Student: The target is an ESAT-6-like protein from Microbacterium, and the site runs along its helices.

Target sequence: MAQFTVDSDSLLHTKAEVAQGSERLRGDVAYIMGRVHYLEGTWQGAASQAFQGLATEWQALHLQVENALADLARRLEVAGTGYQQVEHDVAGMFR

Starting minibinder: SNPADLRFLMLKLFVNLVLDFAKSNLKADPTNKKVKEKAKKLKDEFEKVADEFKKVRNDPKKAVDVLRNKGGYVWDLIRDLIEELKKV

Predicted starting complex, target first:
């Protein structure tokens, strides 16, 4: 049953990947939004209005996703901790 | 790059991140059919948006229209996959 230990490590690795990926994504979004604001400031007329429409529609959508990702990262940490405790108990039974 | 390219890049970053999370989950639990199905749906629908966007990306008004008309559904699929990943 060596694969049980691998599963616990995979779950903890997934949490680290989610946390690292989410933090990197927040930085990338902040950089992109700064560039978007700059470029929109040089844009005029109908193109500027179209971009403002898109920005308005997507603001709530991407925020909801960022919040969901933060919640996912928190849930995986709890699940990973639980898996690690179970594996420790099981290993003790066989050794 | 124009502002539409940057908006498309933002969508792509979220899609790629969540698909990577789904891949990691399926590696740990290959029998999770709901994650597998939702990840496939997200990938397929994003690829359709990406293909349309590539054709019009140099026309800011058309590029924005593609993102507005198709991108909302992709955002919904991203959330749907995240919610499924929370159940594991």
């Amino acid at each position: 049953m060596a694969q049980f230990t691998v599963d616990s490590d995979s779950l903890l690795h997934t949490k680290a990947e989610v946390a690292q990926g989410s933090e990197r994504l927040r930085g990338d979004v902040a950089y992109i939004m700064g560039r978007v604001h700059y470029l929109e400031g040089t844009w005029q007329g109908a193109a500027s209005q179209a971009f403002q429409g898109l920005a308005t529609e997507w603001q709530a959508l991407h925020l909801q996703v960022e919040n969901a990702l933060a919640d996912l990262a928190r849930r995986l940490e709890v699940a990973g901790t639980g898996y690690q405790q179970v594996e420790h108990d099981v290993a003790g039974m066989f050794r | 790059s124009n502002p539409a390219d940057l908006r498309f890049l933002m969508l792509k970053l979220f899609v790629n991140l969540v698909l990577d999370f789904a891949k990691s989950n399926l590696k740990a639990d290959p029998t999770n059919k709901k994650v597998k199905e939702k990840a496939k749906k997200l990938k397929d629908e994003f690829e359709k948006v990406a293909d349309e966007f590539k054709k019009v990306r140099n026309d800011p008004k058309k590029a924005v229209d593609v993102l507005r008309n198709k991108g909302g559904y992709v955002w919904d699929l991203i959330r749907d996959l995240i919610e499924e990943l929370k159940k594991v």

How are the variants judged?

Tutor: All structures and outcomes are computed predictions, not measurements. Each variant mutates the binder and is compared with the working design, the best so far.

Student: Real talk, is Trp75Leu bad news for binding?

Tutor: Yes, predicted binding suffers badly. Trp75, in the binder's third helix, lies against target Trp58, Leu61, His62 and Val65. With leucine, no reliable complex emerges, probably because it cannot cover that broad patch.

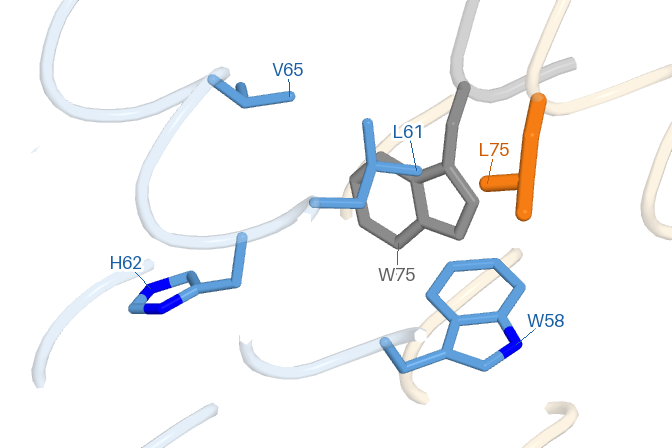
Trp75Leu beside target Trp58 and His62, with the old side chain gray, the new orange and target residues blue. Only one of the repeated predictions is pictured each time, with dashes for its possible hydrogen bonds; only those that persist from model to model count as bonds in the text.

Student: Is Pro60Leu an upgrade?

Tutor: No, a large predicted downgrade. Pro60 in helix 3 rests on target Trp43, and leucine leaves the binder's placement uncertain. Proline's compact ring or backbone constraint may matter here.

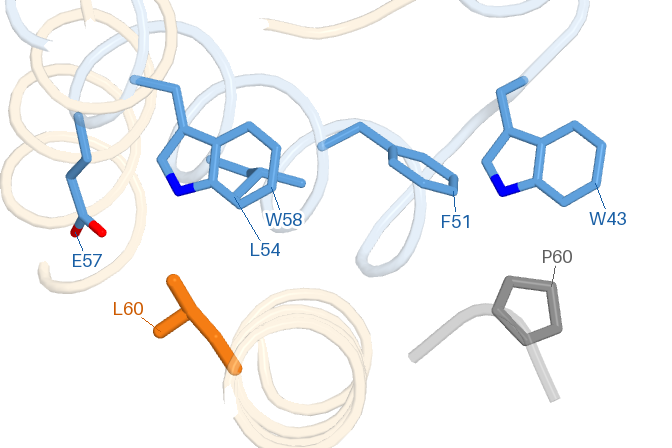
Pro60Leu overlaid on the earlier pose, near target Trp43 and Phe51.

Student: What happens to binding if we go with Arg79Glu?

Tutor: It is predicted to get much weaker. Arg79 in helix 3 hydrogen-bonds to target Gln64, while the variant has no convincing docked position. Shorter, negatively charged glutamate may be unable to replace that bond.

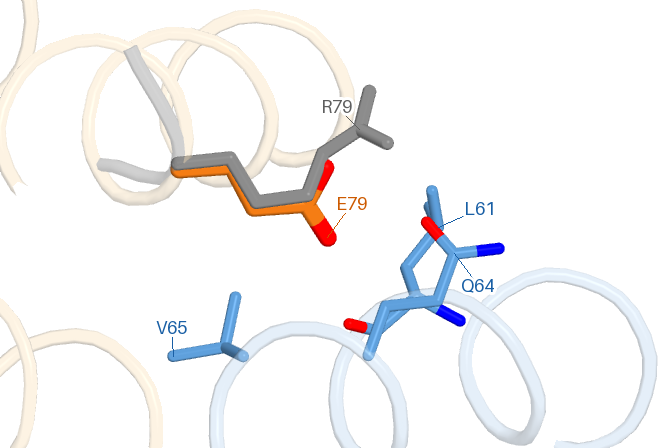
Arg79Glu overlaid on the earlier pose, near target Gln64.

Student: Is Phe21Ile bad news?

Tutor: No, good news: predicted binding rises sharply, and this becomes the working design. Phe21 in helix 1 touches target Val18 and Leu69; isoleucine keeps only Val18. However, binder Ser24 gains a hydrogen bond to target Thr14, and binder Pro3 and Val88 reach target Glu40 and Leu76, respectively. The smaller side chain may let the whole binder settle better.

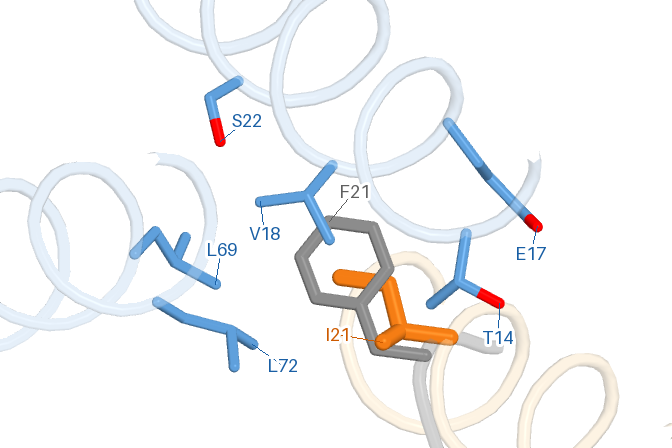
Phe21Ile with target Val18 and Leu69.

Student: Would Arg79Phe be an upgrade?

Tutor: No, a steep downgrade in the predictions. Arginine now touches target Val65 besides bonding to Gln64, and phenylalanine yields no trustworthy complex. Like glutamate, it lacks arginine's long, hydrogen-donating side chain, which could explain both results.

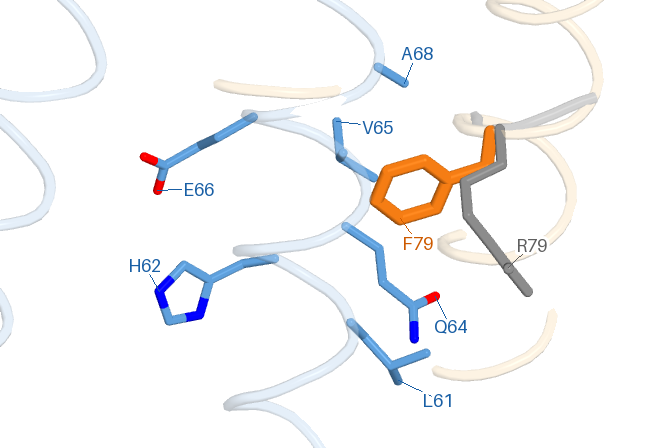
Arg79Phe overlaid on the earlier pose, near target Gln64 and Val65.

Student: What happens with Val64Met?

Tutor: Modelled binding gets far weaker. Val64 in helix 3 fits against target Ala50, Phe51 and Leu54. Methionine loses Ala50, and the binder's contacts with target Asp28 and Gly53 also go, though one with Met33 appears. The longer chain may shift the fit.

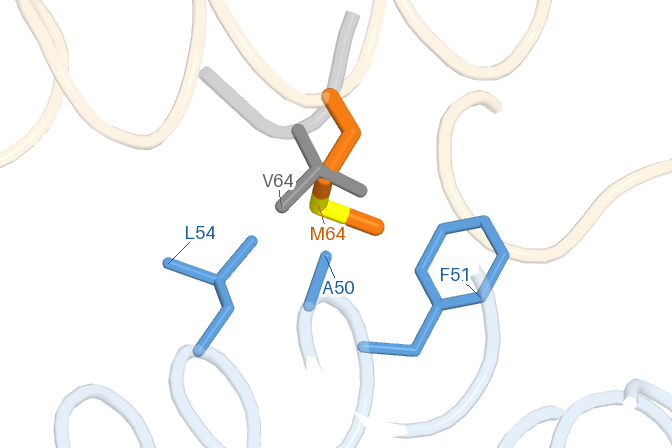
Val64Met with target Ala50, Phe51 and Leu54.

Student: Is Val88Ser bad news for binding?

Tutor: Yes, binding is expected to suffer. Val88, at the binder's tail, covers target Arg75, Leu76 and Ala79. Serine makes no lasting contact, probably being too small and polar, and binder Ser24 loses its bond to target Thr14.

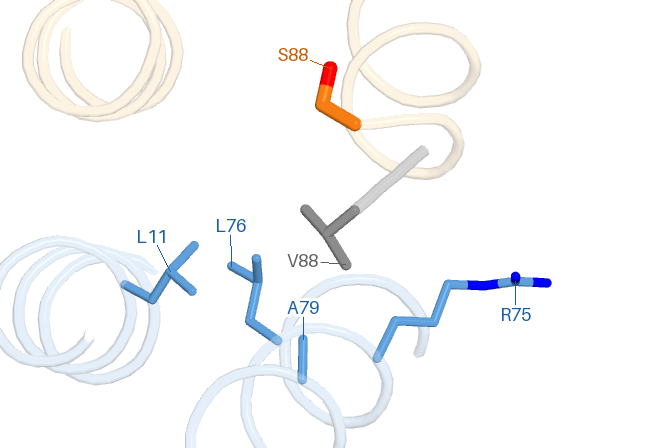
Val88Ser with target Arg75, Leu76 and Ala79.

Student: Is Ala28Gln an upgrade?

Tutor: No, a major computed downgrade. Ala28 in helix 1 only grazes target Ser10. Glutamine hydrogen-bonds to it, but binder Val88 loses target Leu76 and Ala79. The new bond apparently cannot repay that lost packing.

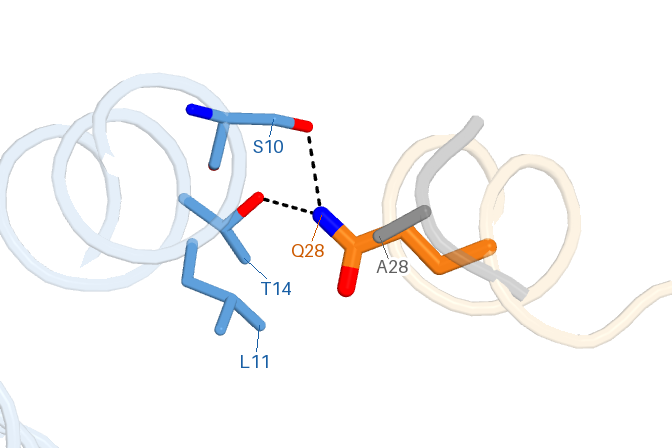
Ala28Gln with target Ser10 and Thr14.

Student: What if we go with Leu13Trp?

Tutor: Predicted binding weakens greatly. Leu13 in helix 1 meets target Leu25 and Asp28, and tryptophan adds Ile32. Elsewhere the binder gains packing at target Ser10 but loses the Thr14 bond and contacts at Val65 and Leu76, suggesting that the bulk unsettles distant positions.

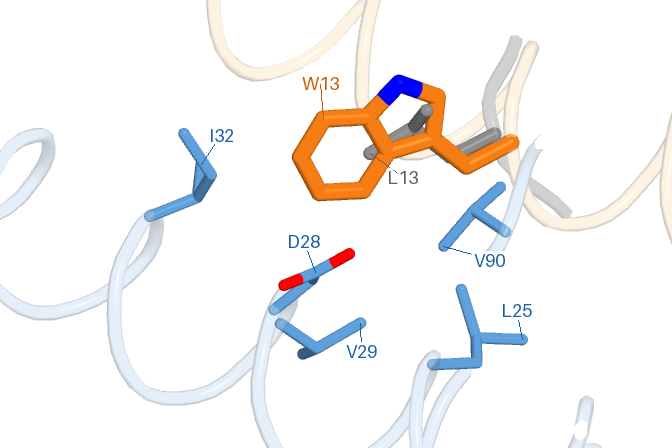
Leu13Trp with target Leu25, Asp28 and Ile32.

Student: Is Arg68Gln bad news?

Tutor: Yes, modelled binding suffers heavily. Arg68 in helix 3 lies along target Gly53 and Leu54 and forms a salt bridge with Glu57. The variant cannot be placed reliably, perhaps because glutamine offers neither charge nor much packing surface.

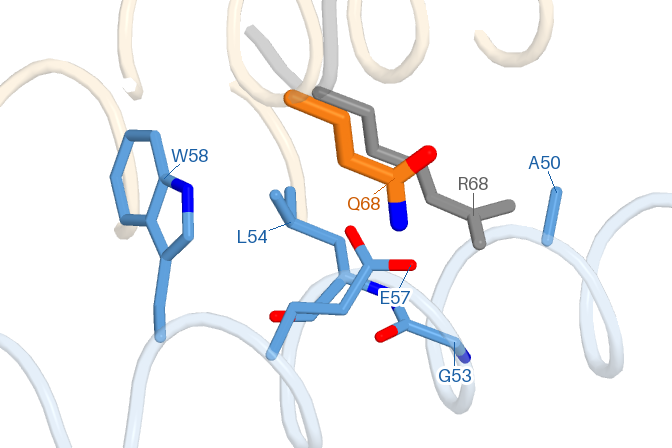
Arg68Gln overlaid on the earlier pose, near target Leu54 and Glu57.

Student: Does Pro3Asp count as an upgrade?

Tutor: No, a big predicted downgrade. Pro3, early in helix 1, nestles among target Leu39, Glu40, Trp43 and Phe51. Aspartate keeps only Phe51, and binder Pro60 also loses target Trp43. A negative charge likely suits neither this greasy patch nor Glu40.

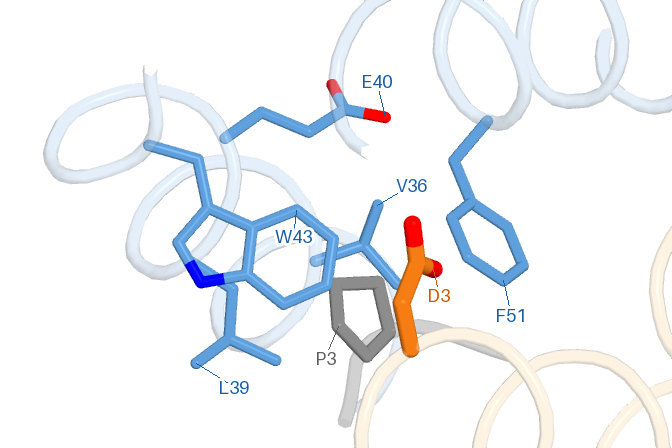
Pro3Asp with target Leu39, Glu40, Trp43 and Phe51.

Student: What does Leu11Ala do to binding?

Tutor: It gets weaker in the predictions. Both side chains touch target Trp58 from helix 1, but the binder loses its bond to target Thr14 and contacts at Val65 and Leu76. Leucine's volume may help brace the interface.

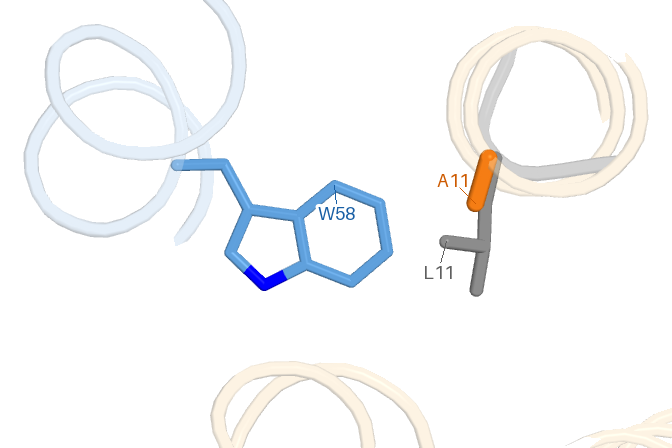
Leu11Ala with target Trp58.

Student: Real talk, is Leu67Arg bad news?

Tutor: Yes, computed binding suffers severely. Leu67 in helix 3 sits against target Leu54 and Trp58, and arginine gives no dependable arrangement. Burying a charge there is probably costly.

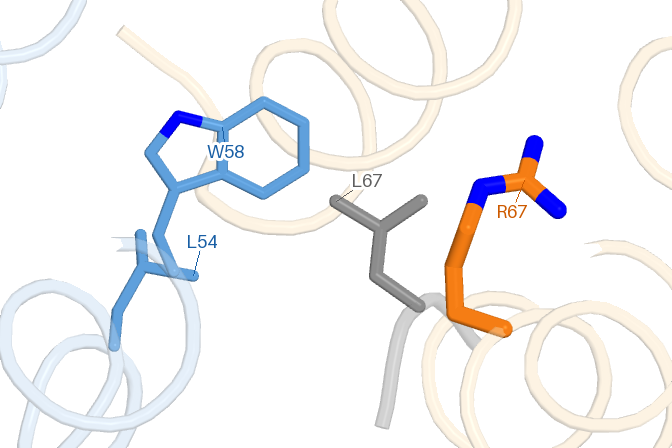
Leu67Arg with target Leu54 and Trp58.

Student: Is Phe14His an upgrade?

Tutor: Yes, a predicted upgrade, and it joins the working design. Phe14 in helix 1 contacts target Leu25, Val29, His62, Val65 and Glu66. Histidine gives up Val29 and Glu66 but hydrogen-bonds to His62. Other contacts shift both ways, including a new backbone hydrogen bond between binder Lys86 and target Arg75. A ring that both packs and bonds seems to suit this partly polar spot.

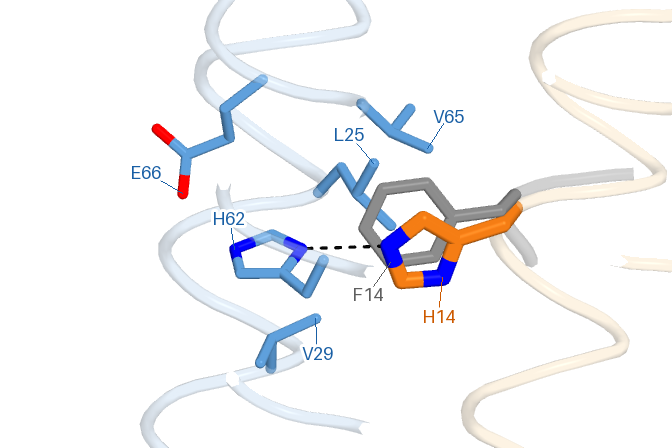
Phe14His with target Leu25, His62 and Val65.

Student: What happens if we go with Arg7Phe?

Tutor: Predicted binding improves, so the working design takes it on. Arg7 in helix 1 lies among target Val36, Phe51, Leu54 and Ala55. Phenylalanine keeps these and adds Trp58, while binder Pro3 picks up target Phe51. This hydrophobic pocket plausibly prefers a ring to a charge.

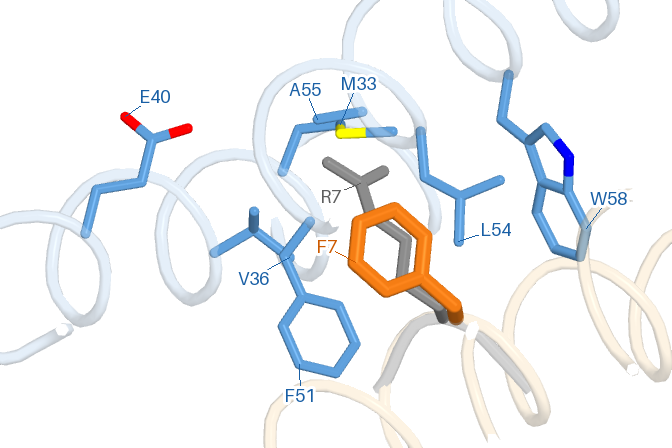
Arg7Phe with target Val36, Phe51, Leu54 and Trp58.

Student: Is Arg68Phe bad news for binding?

Tutor: No, it's neutral news: predicted binding is roughly unchanged, and the working design keeps arginine. Phenylalanine trades the salt bridge with target Glu57 for packing against Leu54 and Glu57. Given glutamine's result, either charge or a broad packing surface may suffice.

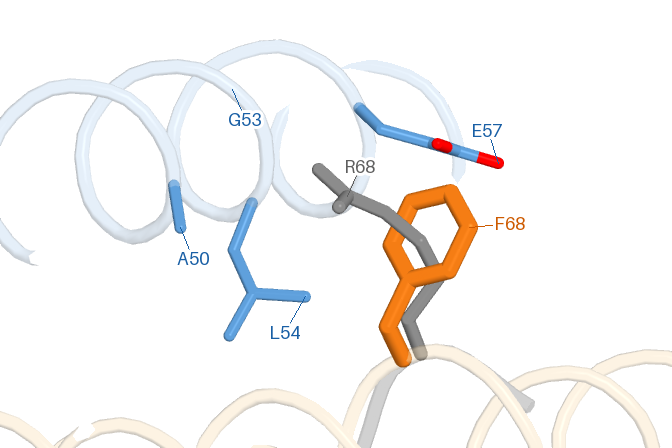
Arg68Phe with target Leu54 and Glu57.

Student: Which design ranks highest overall?

Tutor: Phe21Ile + Phe14His + Arg7Phe, predicted to bind far better than the start.

Its sequence: SNPADLFFLMLKLHVNLVLDIAKSNLKADPTNKKVKEKAKKLKDEFEKVADEFKKVRNDPKKAVDVLRNKGGYVWDLIRDLIEELKKV

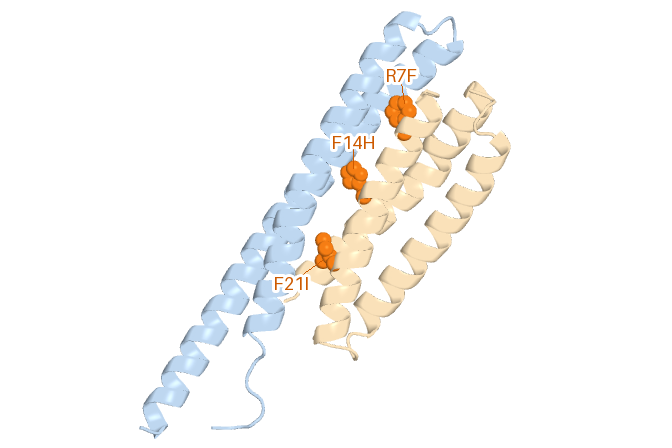
The final complex, with the target pale blue, the binder pale orange and side chains changed from the start as orange spheres.

Student: So what does this target want from a binder?

Tutor: The predictions favor a mostly hydrophobic face on binder helices 1 and 3. Binder Phe7, Leu11, Leu67 and Trp75 surround target Trp58 with aromatic rings and leucines. Compact side chains are preferred at binder Pro3, Ile21, Ala28, Pro60 and Val64, with nonpolar Val88 holding the tail.

They favor polar groups with well-placed partners: binder His14 with target His62, and binder Arg79 with target Gln64. Binder position 68 accepts arginine or phenylalanine beside target Glu57.

They disfavor charges at binder positions 3, 7 and 67, smaller side chains at 11, 75 and 88, and extra bulk at 13, 28 and 64, where a new contact comes with losses elsewhere along the interface.